# Tuning a nanobody against an anti-sigma factor antagonist

The target is an anti-sigma factor antagonist from Bdellovibrionales, and the binder is a 116-residue nanobody.

Target: MTKNIGIKIEDNGKAKVVSIEGLLDAPMASAVHERLYDVLEGDTSTLIFNLENLEYISSAGLRVLLYSAQKMQAKKGKTALCKLPKNVQRVLDISGLNTVFTIYPDVSEAIAAMA

Starting design: QVQLQESGGGLVQPGGSLRLSCAASGDISSYEDTGWYRQSPGKQRELVATISSDGFTFHVYSVKGRFTISRENAKNAWYLQMNSLKPEDTGVYYCHADLNVGSLSWGQGTQVTVSS

Here is the predicted structure of the unmutated complex.
């Protein structure tokens, strides 16, 4: 049992809302991956990442998000990112990954669009 | 398989400076993220600074303005310039590299002690 104070997973019907805060560095990326194992292997159809309080994302963090999106797509599910802080959006833009993810302004809009 | 070795640690008075170096055993041009972590006695290892392959730097709030990370791919090395050192900066500093999917490398650490 790991105390991952920067990771919160909430149920919203068939959706899981994963909030990540602070530094999504290499150790935290590993923790996120572990916490998401059952979600990605289960029958969850919609996965939403709420990044409102994310201060930093490493390449390892980006790869965990990409891996999650690929796993969801493989089981015909959907993945979205929400509430990207400007510094995180800049990392996506510089990395050329700004078009890889479906991005919504907030969780409510993601749920409405993906329902 | 890549080995990382830190150098440049030591004992310094408050307000002083140190420059840490991390030497990698191989070509670092393909490394996505390289950086520095530190661990104080009784605490968990914490991020200090990172620099990505595309030049994006990040410094945690507690060191911003005092520490500067840099990277020289041609020398297979990255550095941490530490200025205006405080006793709170005391700890073991580890260099870190994120090589590829799921592959993390850490150095063995170098001690930095800031005390009068």
């Amino acid at each position: 049992m790991t105390k991952n104070i920067g990771i919160k997973i909430e149920d919203n019907g068939k959706a899981k809302v994963v909030s990540i805060e602070g530094l999504l560095d290499a150790p935290m990326a590993s923790a996120v991956h572990e916490r998401l194992y059952d979600v990605l292997e289960g029958d969850t159809s919609t996965l939403i990442f709420n990044l409102e309080n994310l201060e930093y994302i490493s390449s390892a963090g980006l790869r965990v998000l990409l891996y999650s999106a690929q796993k969801m797509q493989a089981k015909k599910g959907k993945t979205a990112l929400c509430k990207l802080p400007k510094n995180v959006q800049r990392v996506l833009d510089i990395s050329g990954l700004n078009t890889v993810f479906t991005i919504y302004p907030d969780v409510s809009e993601a749920i409405a669009a993906m329902a | 398989q890549v080995q990382l070795q830190e150098s440049g640690g030591g004992l310094v008075q408050p307000g002083g400076s140190l420059r840490l170096s991390c030497a990698a055993s191989g070509d670092i041009s393909s490394y996505e993220d390289t950086g520095w972590y530190r661990q104080s006695p009784g605490k968990q290892r914490e991020l200090v600074a990172t620099i990505s392959s595309d030049g994006f730097t990040f410094h945690v709030y507690s060191v911003k303005g005092r520490f500067t990370i840099s990277r020289e791919n041609a020398k297979n090395a990255w550095y941490l310039q530490m200025n205006s050192l405080k006793p709170e900066d005391t700890g073991v500093y580890y260099c870190h590299a994120d090589l590829n999917v799921g592959s993390l490398s850490w150095g063995q650490g170098t001690q930095v002690t800031v005390s009068s």

Residues are numbered sequentially along each chain, not by an antibody scheme. All structures and effects on binding here are computed, not measured.

The binder's framework and all three binding loops (CDRs) meet the target. CDR1 lies against target S59, while CDR2 and framework L47 gather around target Y56. Framework Y37 hydrogen-bonds to target D25, and CDR3 reaches target A26 and R63. Each step mutates the parent, the best design so far.

## Step 1: T50F, F56N, N100Y

In the binder's CDR2, T50 hydrogen-bonds to target Y56, and F56 rests against target Y56 and V91. N100 in CDR3 grazes target R63. By the model's reckoning, this variant is a weaker binder than the parent. It has no reliable placement. Losing both a hydroxyl and a ring beside target Y56 may be responsible.

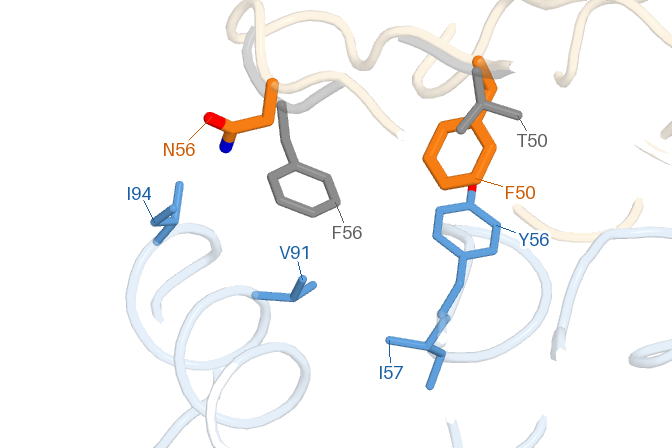
T50F and F56N on the parent's pose near target Y56 and V91, with old side chains gray, new ones orange and target residues blue. These views use one predicted model apiece and draw its polar contacts as dashes; a bond that most other predictions lack is treated as absent in the text.

## Step 2: E32Q, D33K, D98F

Binder E32 and D33 contact target S59, D33 through hydrogen bonds, and D98 forms a salt bridge with target R63. The variant's predicted binding is weaker than the parent's. Its pose is uncertain. Removing three acids and adding a lysine probably suits the positive R63 poorly.

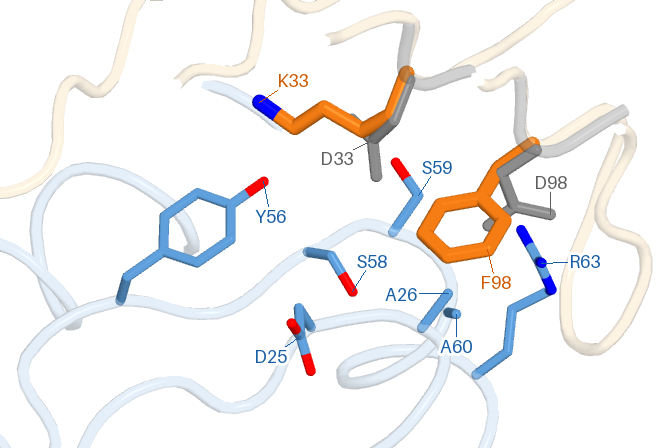
D33K and D98F on the parent's pose near target S59 and R63.

## Step 3: D54G

Binder D54, in CDR2, only brushes target I94. With D54G, the binder is expected to bind much more tightly, and it becomes the parent. Glycine makes no lasting contact, so the gain may come from removing a charge beside a hydrophobic residue, or from letting the loop turn more easily.

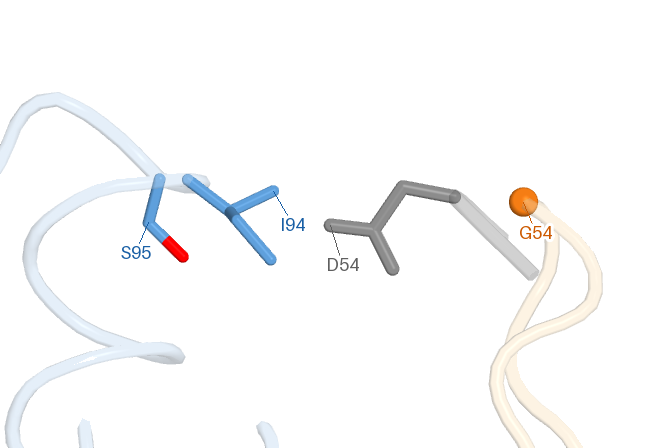
D54G near target I94 and S95.

## Step 4: S103R, L104M

In CDR3, binder S103 has no steady partner and L104 sits against target A26. The model rates this variant a stronger binder, and both mutations carry forward. R103 also finds no partner, while M104 covers target A26 and P27. Flexible methionine may fit this nonpolar patch better, though the pair's effects cannot be separated.

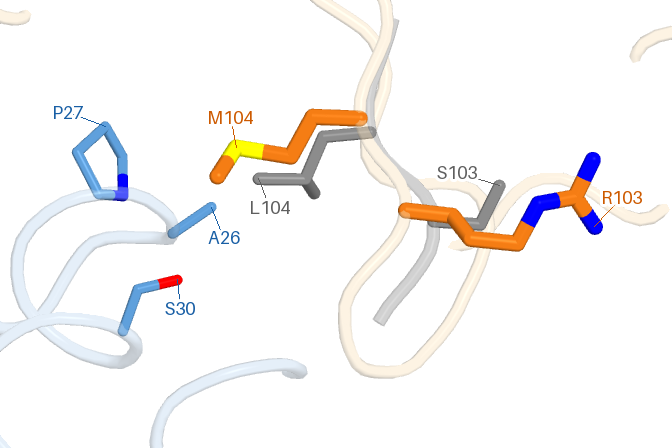
L104M and S103R near target A26, P27 and S30.

## Step 5: T50Y, F58L

Binder T50 hydrogen-bonds to target Y56, and binder F58 lies against target L23 and Y56. Predicted binding falls far below the parent's. No dependable pose emerges. Tyrosine may crowd the space threonine fills, while leucine gives up a broad aromatic face.

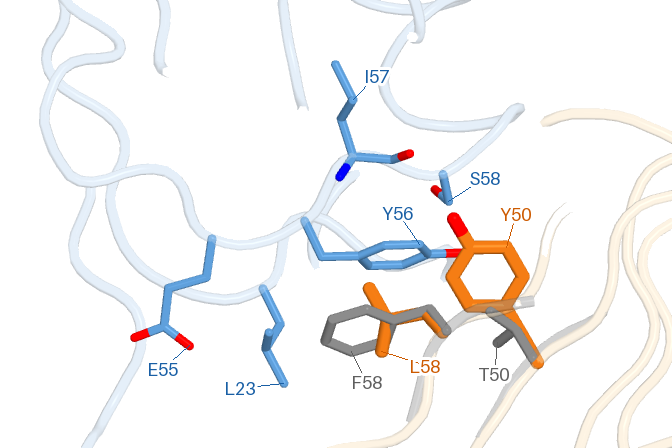
F58L and T50Y on the parent's pose near target L23 and Y56.

## Step 6: F56I, V101I

Binder F56 now leans on target I94, and V101 in CDR3 just reaches target R63. With these mutations, the binder is expected to bind less tightly. I56 still touches I94, and I101 spreads across target H33, R63 and V64. The contacts do not explain the loss.

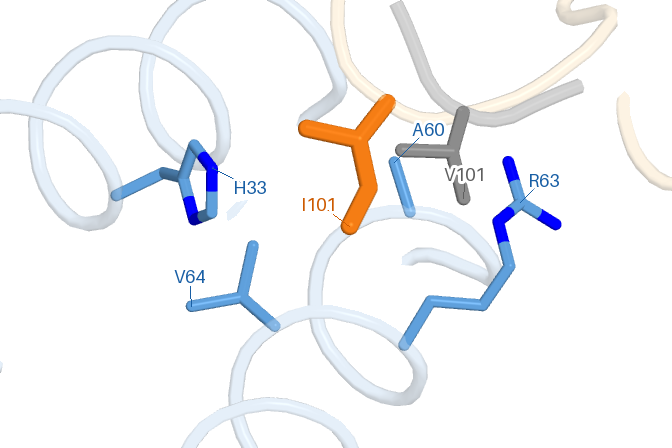
V101I near target H33, R63 and V64.

## Step 7: S30R, V101I

Binder S30, in CDR1, has no steady contact, and V101 skims target R63. By the model's reckoning, this is a much weaker binder than the parent. I101 gains the same packing as before, but R30 finds no partner and binder D98 loses its salt bridge to R63. That lost pairing may contribute.

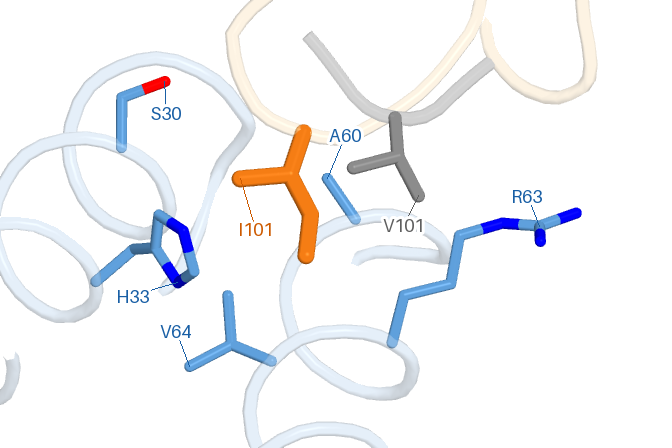
V101I near target S30, H33, R63 and V64.

## Step 8: N100D, V101I

Binder N100 and V101 both make only glancing contact with target R63. The variant's computed binding is far weaker than the parent's. Yet D100 forms a salt bridge with R63, and I101 packs against target H33, R63 and V64. These favorable-looking contacts leave the result unexplained.

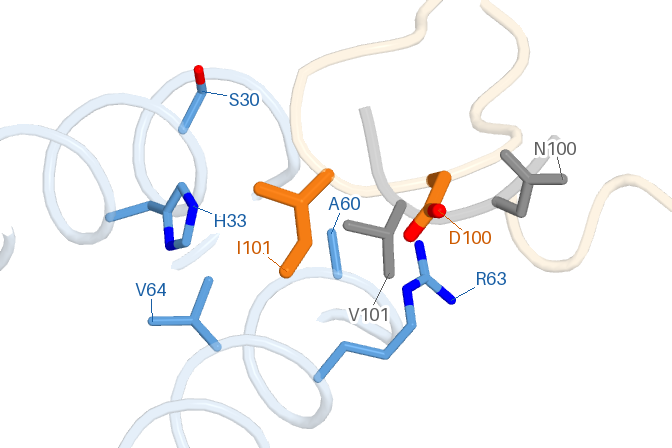
V101I and N100D near target H33, R63 and V64.

## Step 9: T34Y, N100D, V101I

The same pair, at the two positions grazing target R63, is joined by a mutation of CDR1's T34, which has no steady target contact. The binder is expected to bind more tightly, and all three mutations enter the parent.

D100 packs against R63 and forms a salt bridge with it, while D98 loses its own. I101 covers target H33, R63 and V64, and the backbone of binder G102 gains a hydrogen bond to target S30. Only T34Y distinguishes this variant from step 8, so it makes the difference in this background. Since Y34 has no lasting target contact, it may act by positioning CDR3.

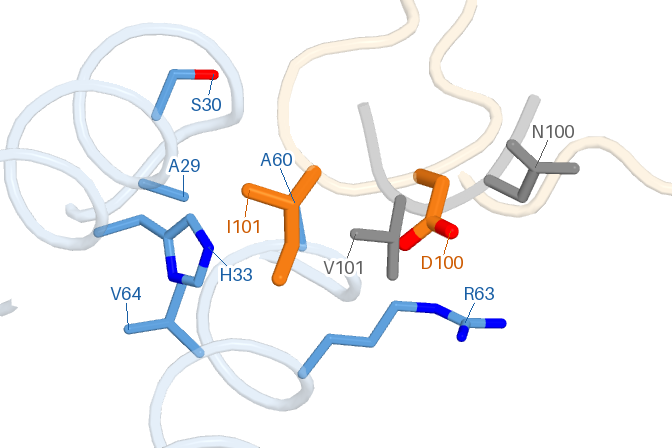
V101I and N100D near target S30, H33, R63 and V64.

## Step 10: E32W, D33L, D100Y

Binder E32 and D100 now both form salt bridges with target R63, and D33 hydrogen-bonds to target S59. The model judges this variant a far weaker binder. It cannot be placed with confidence, plausibly because bulky, uncharged side chains cannot replace that polar network.

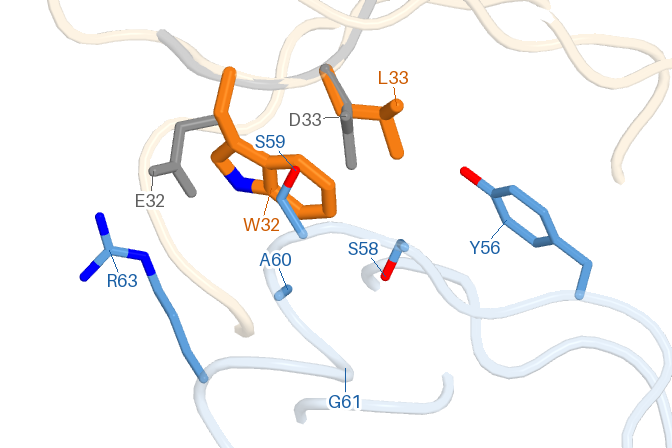
E32W and D33L on the parent's pose near target S59 and R63.

## Step 11: F58E

Binder F58 lies across target L23, E55 and Y56. With F58E, predicted binding is much weaker than the parent's. The pose becomes unreliable. Glutamate probably sacrifices the ring's packing while bringing a negative charge close to target E55.

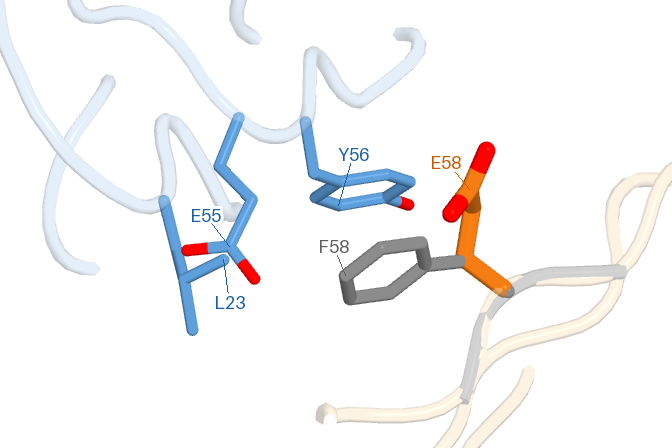
F58E on the parent's pose near target L23, E55 and Y56.

## Step 12: D33P, D98G

Binder D33 hydrogen-bonds to target S59, including its backbone, and D98 now rests on target A26. The variant is expected to bind far less tightly. It adopts a different pose, with P33 against target R63 and G98 making no steady contact. Proline cannot reproduce aspartate's hydrogen bonds, and glycine may loosen CDR3.

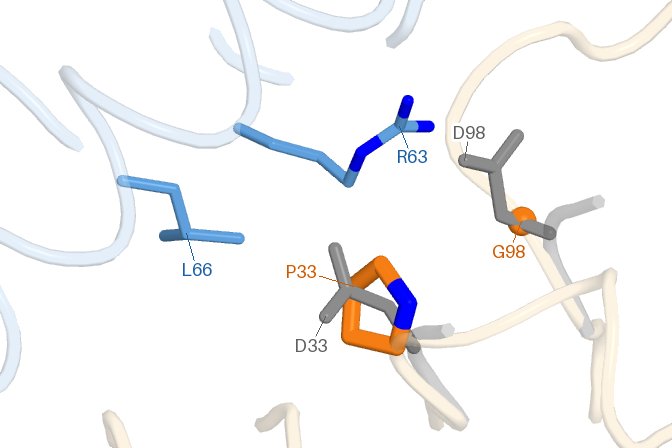
D33P and D98G near target R63 and L66, with the parent laid onto the new pose.

## Step 13: T50S, L99P, I101F

Binder T50 bonds to and packs against target Y56, L99 grazes target R63, and I101 covers target H33, R63 and V64. By the model's reckoning, the variant is a much weaker binder. No trustworthy pose remains. Serine offers less packing, proline may distort CDR3, and phenylalanine may be too large.

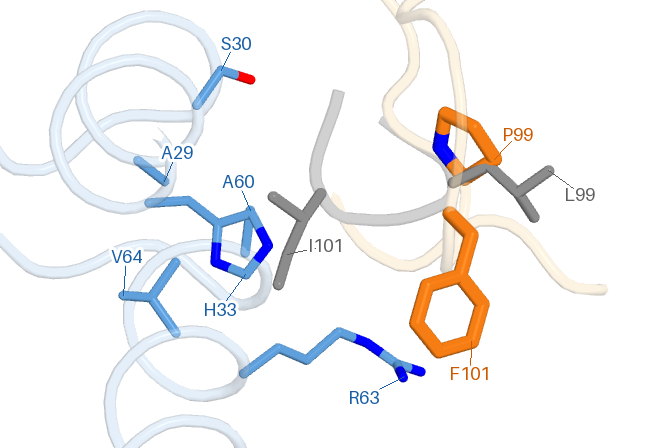
I101F and L99P on the parent's pose near target H33, R63 and V64.

## Step 14: F58L

Binder F58, spanning target L23, E55 and Y56, now becomes leucine on its own. Computed binding is far weaker than the parent's. The placement is again uncertain. Since hydrophobic leucine fares poorly just as glutamate does, this site likely needs the ring's size and flat shape.

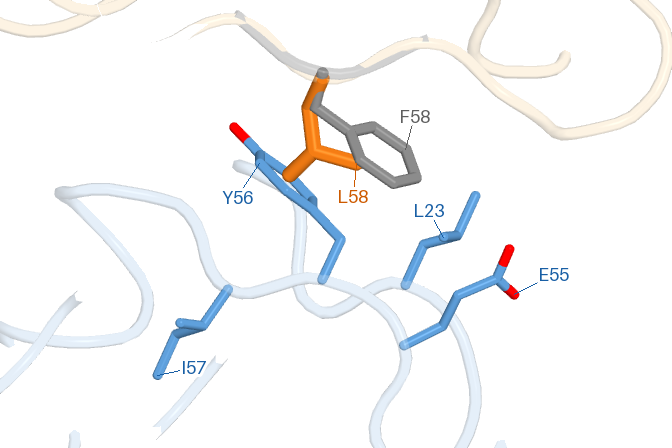
F58L on the parent's pose near target L23, E55 and Y56.

## Step 15: T50N

Binder T50 both hydrogen-bonds to target Y56 and packs against it. With T50N, the binder is expected to bind less tightly. Asparagine keeps the hydrogen bond but loses the packing, suggesting that threonine's compact, branched shape matters alongside its hydroxyl.

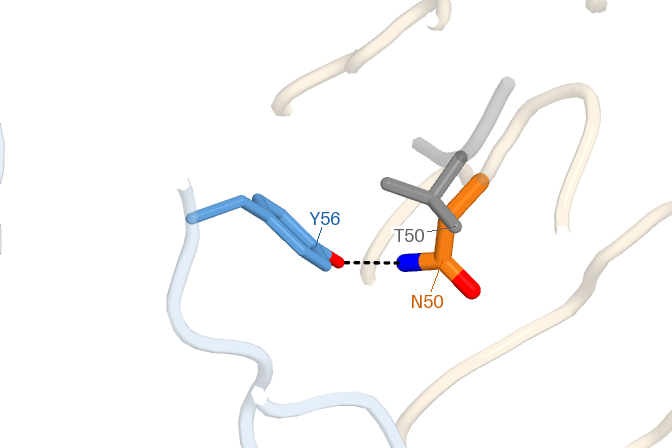
T50N beside target Y56.

## Step 16: D33Y, I101S, G102N

Binder D33 hydrogen-bonds to target S59, I101 lies on target H33, R63 and V64, and G102's backbone bonds to target S30. The model rates the variant a far weaker binder. Its pose is unresolved. Tyrosine may crowd S59, serine offers little hydrophobic surface, and asparagine may restrict the loop.

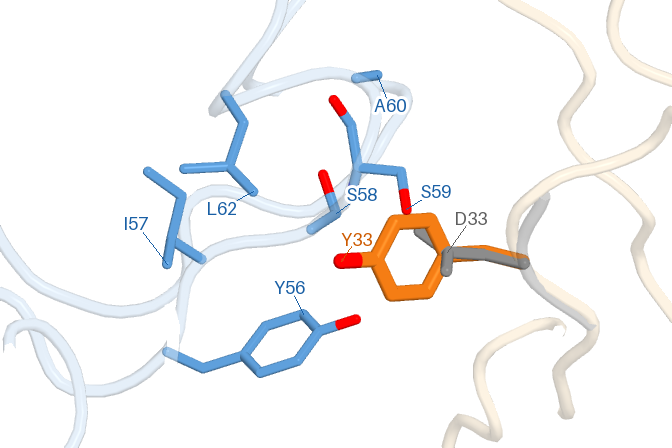
D33Y on the parent's pose near target S58, S59 and A60.

## Step 17: F56Y, M104L

Binder F56 touches target I94, and M104 covers target A26 and P27. Predicted binding is much weaker than the parent's. Binder Y56 contacts target V91 instead, L104 retains both partners, and G102 loses its hydrogen bond to target S30. A small shift in fit could be responsible, but neither mutation can be singled out.

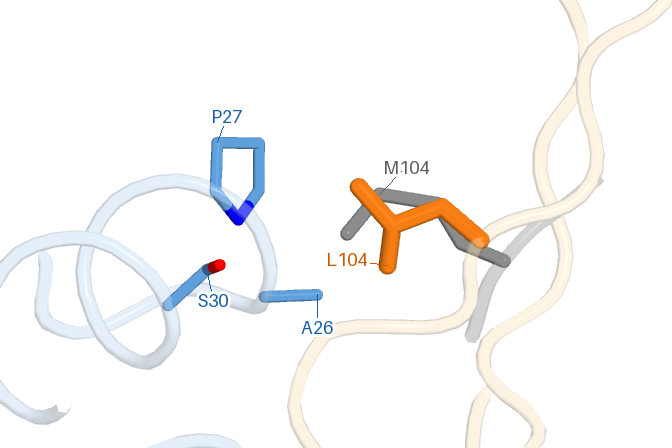
M104L near target A26, P27 and S30.

## The final design

The best design comes from step 9 and carries T34Y, D54G, N100D, V101I, S103R and L104M. Its interface is confidently modelled, and it is predicted to bind far more strongly than the start.

Final design: QVQLQESGGGLVQPGGSLRLSCAASGDISSYEDYGWYRQSPGKQRELVATISSGGFTFHVYSVKGRFTISRENAKNAWYLQMNSLKPEDTGVYYCHADLDIGRMSWGQGTQVTVSS

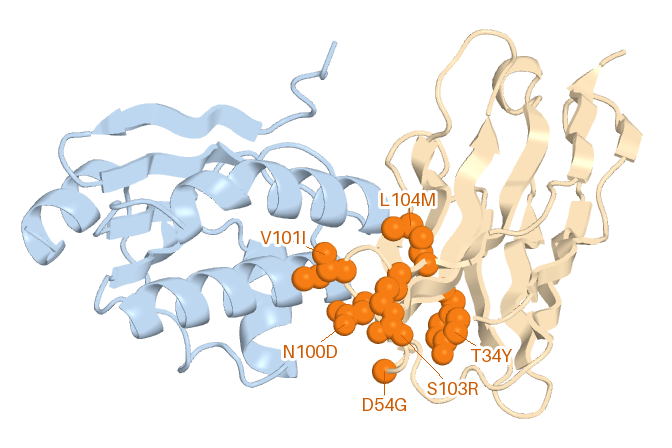
The final complex, with the target pale blue, the binder pale orange and side chains that differ from the start as orange spheres.

## What this target wants

Around target L23 and Y56, the predictions favor phenylalanine at binder position 58 and threonine at 50, which supplies both packing and a hydrogen bond. Single mutations support both choices. Near target I94, they favor glycine over aspartate at 54 and, less certainly, phenylalanine at 56.

Around target S59 and R63, they favor acids: binder D33 for hydrogen bonds, and E32 and D100 for salt bridges. Binder I101 and M104 supply hydrophobic packing by target V64 and P27, respectively, while G102 offers its backbone to target S30. This evidence comes from combined mutations, and the D100 and I101 pair helps only with Y34 present.

The predictions argue against removing the ring at 58, replacing T50, stripping out the acids, or assuming that extra contacts alone make a better binder.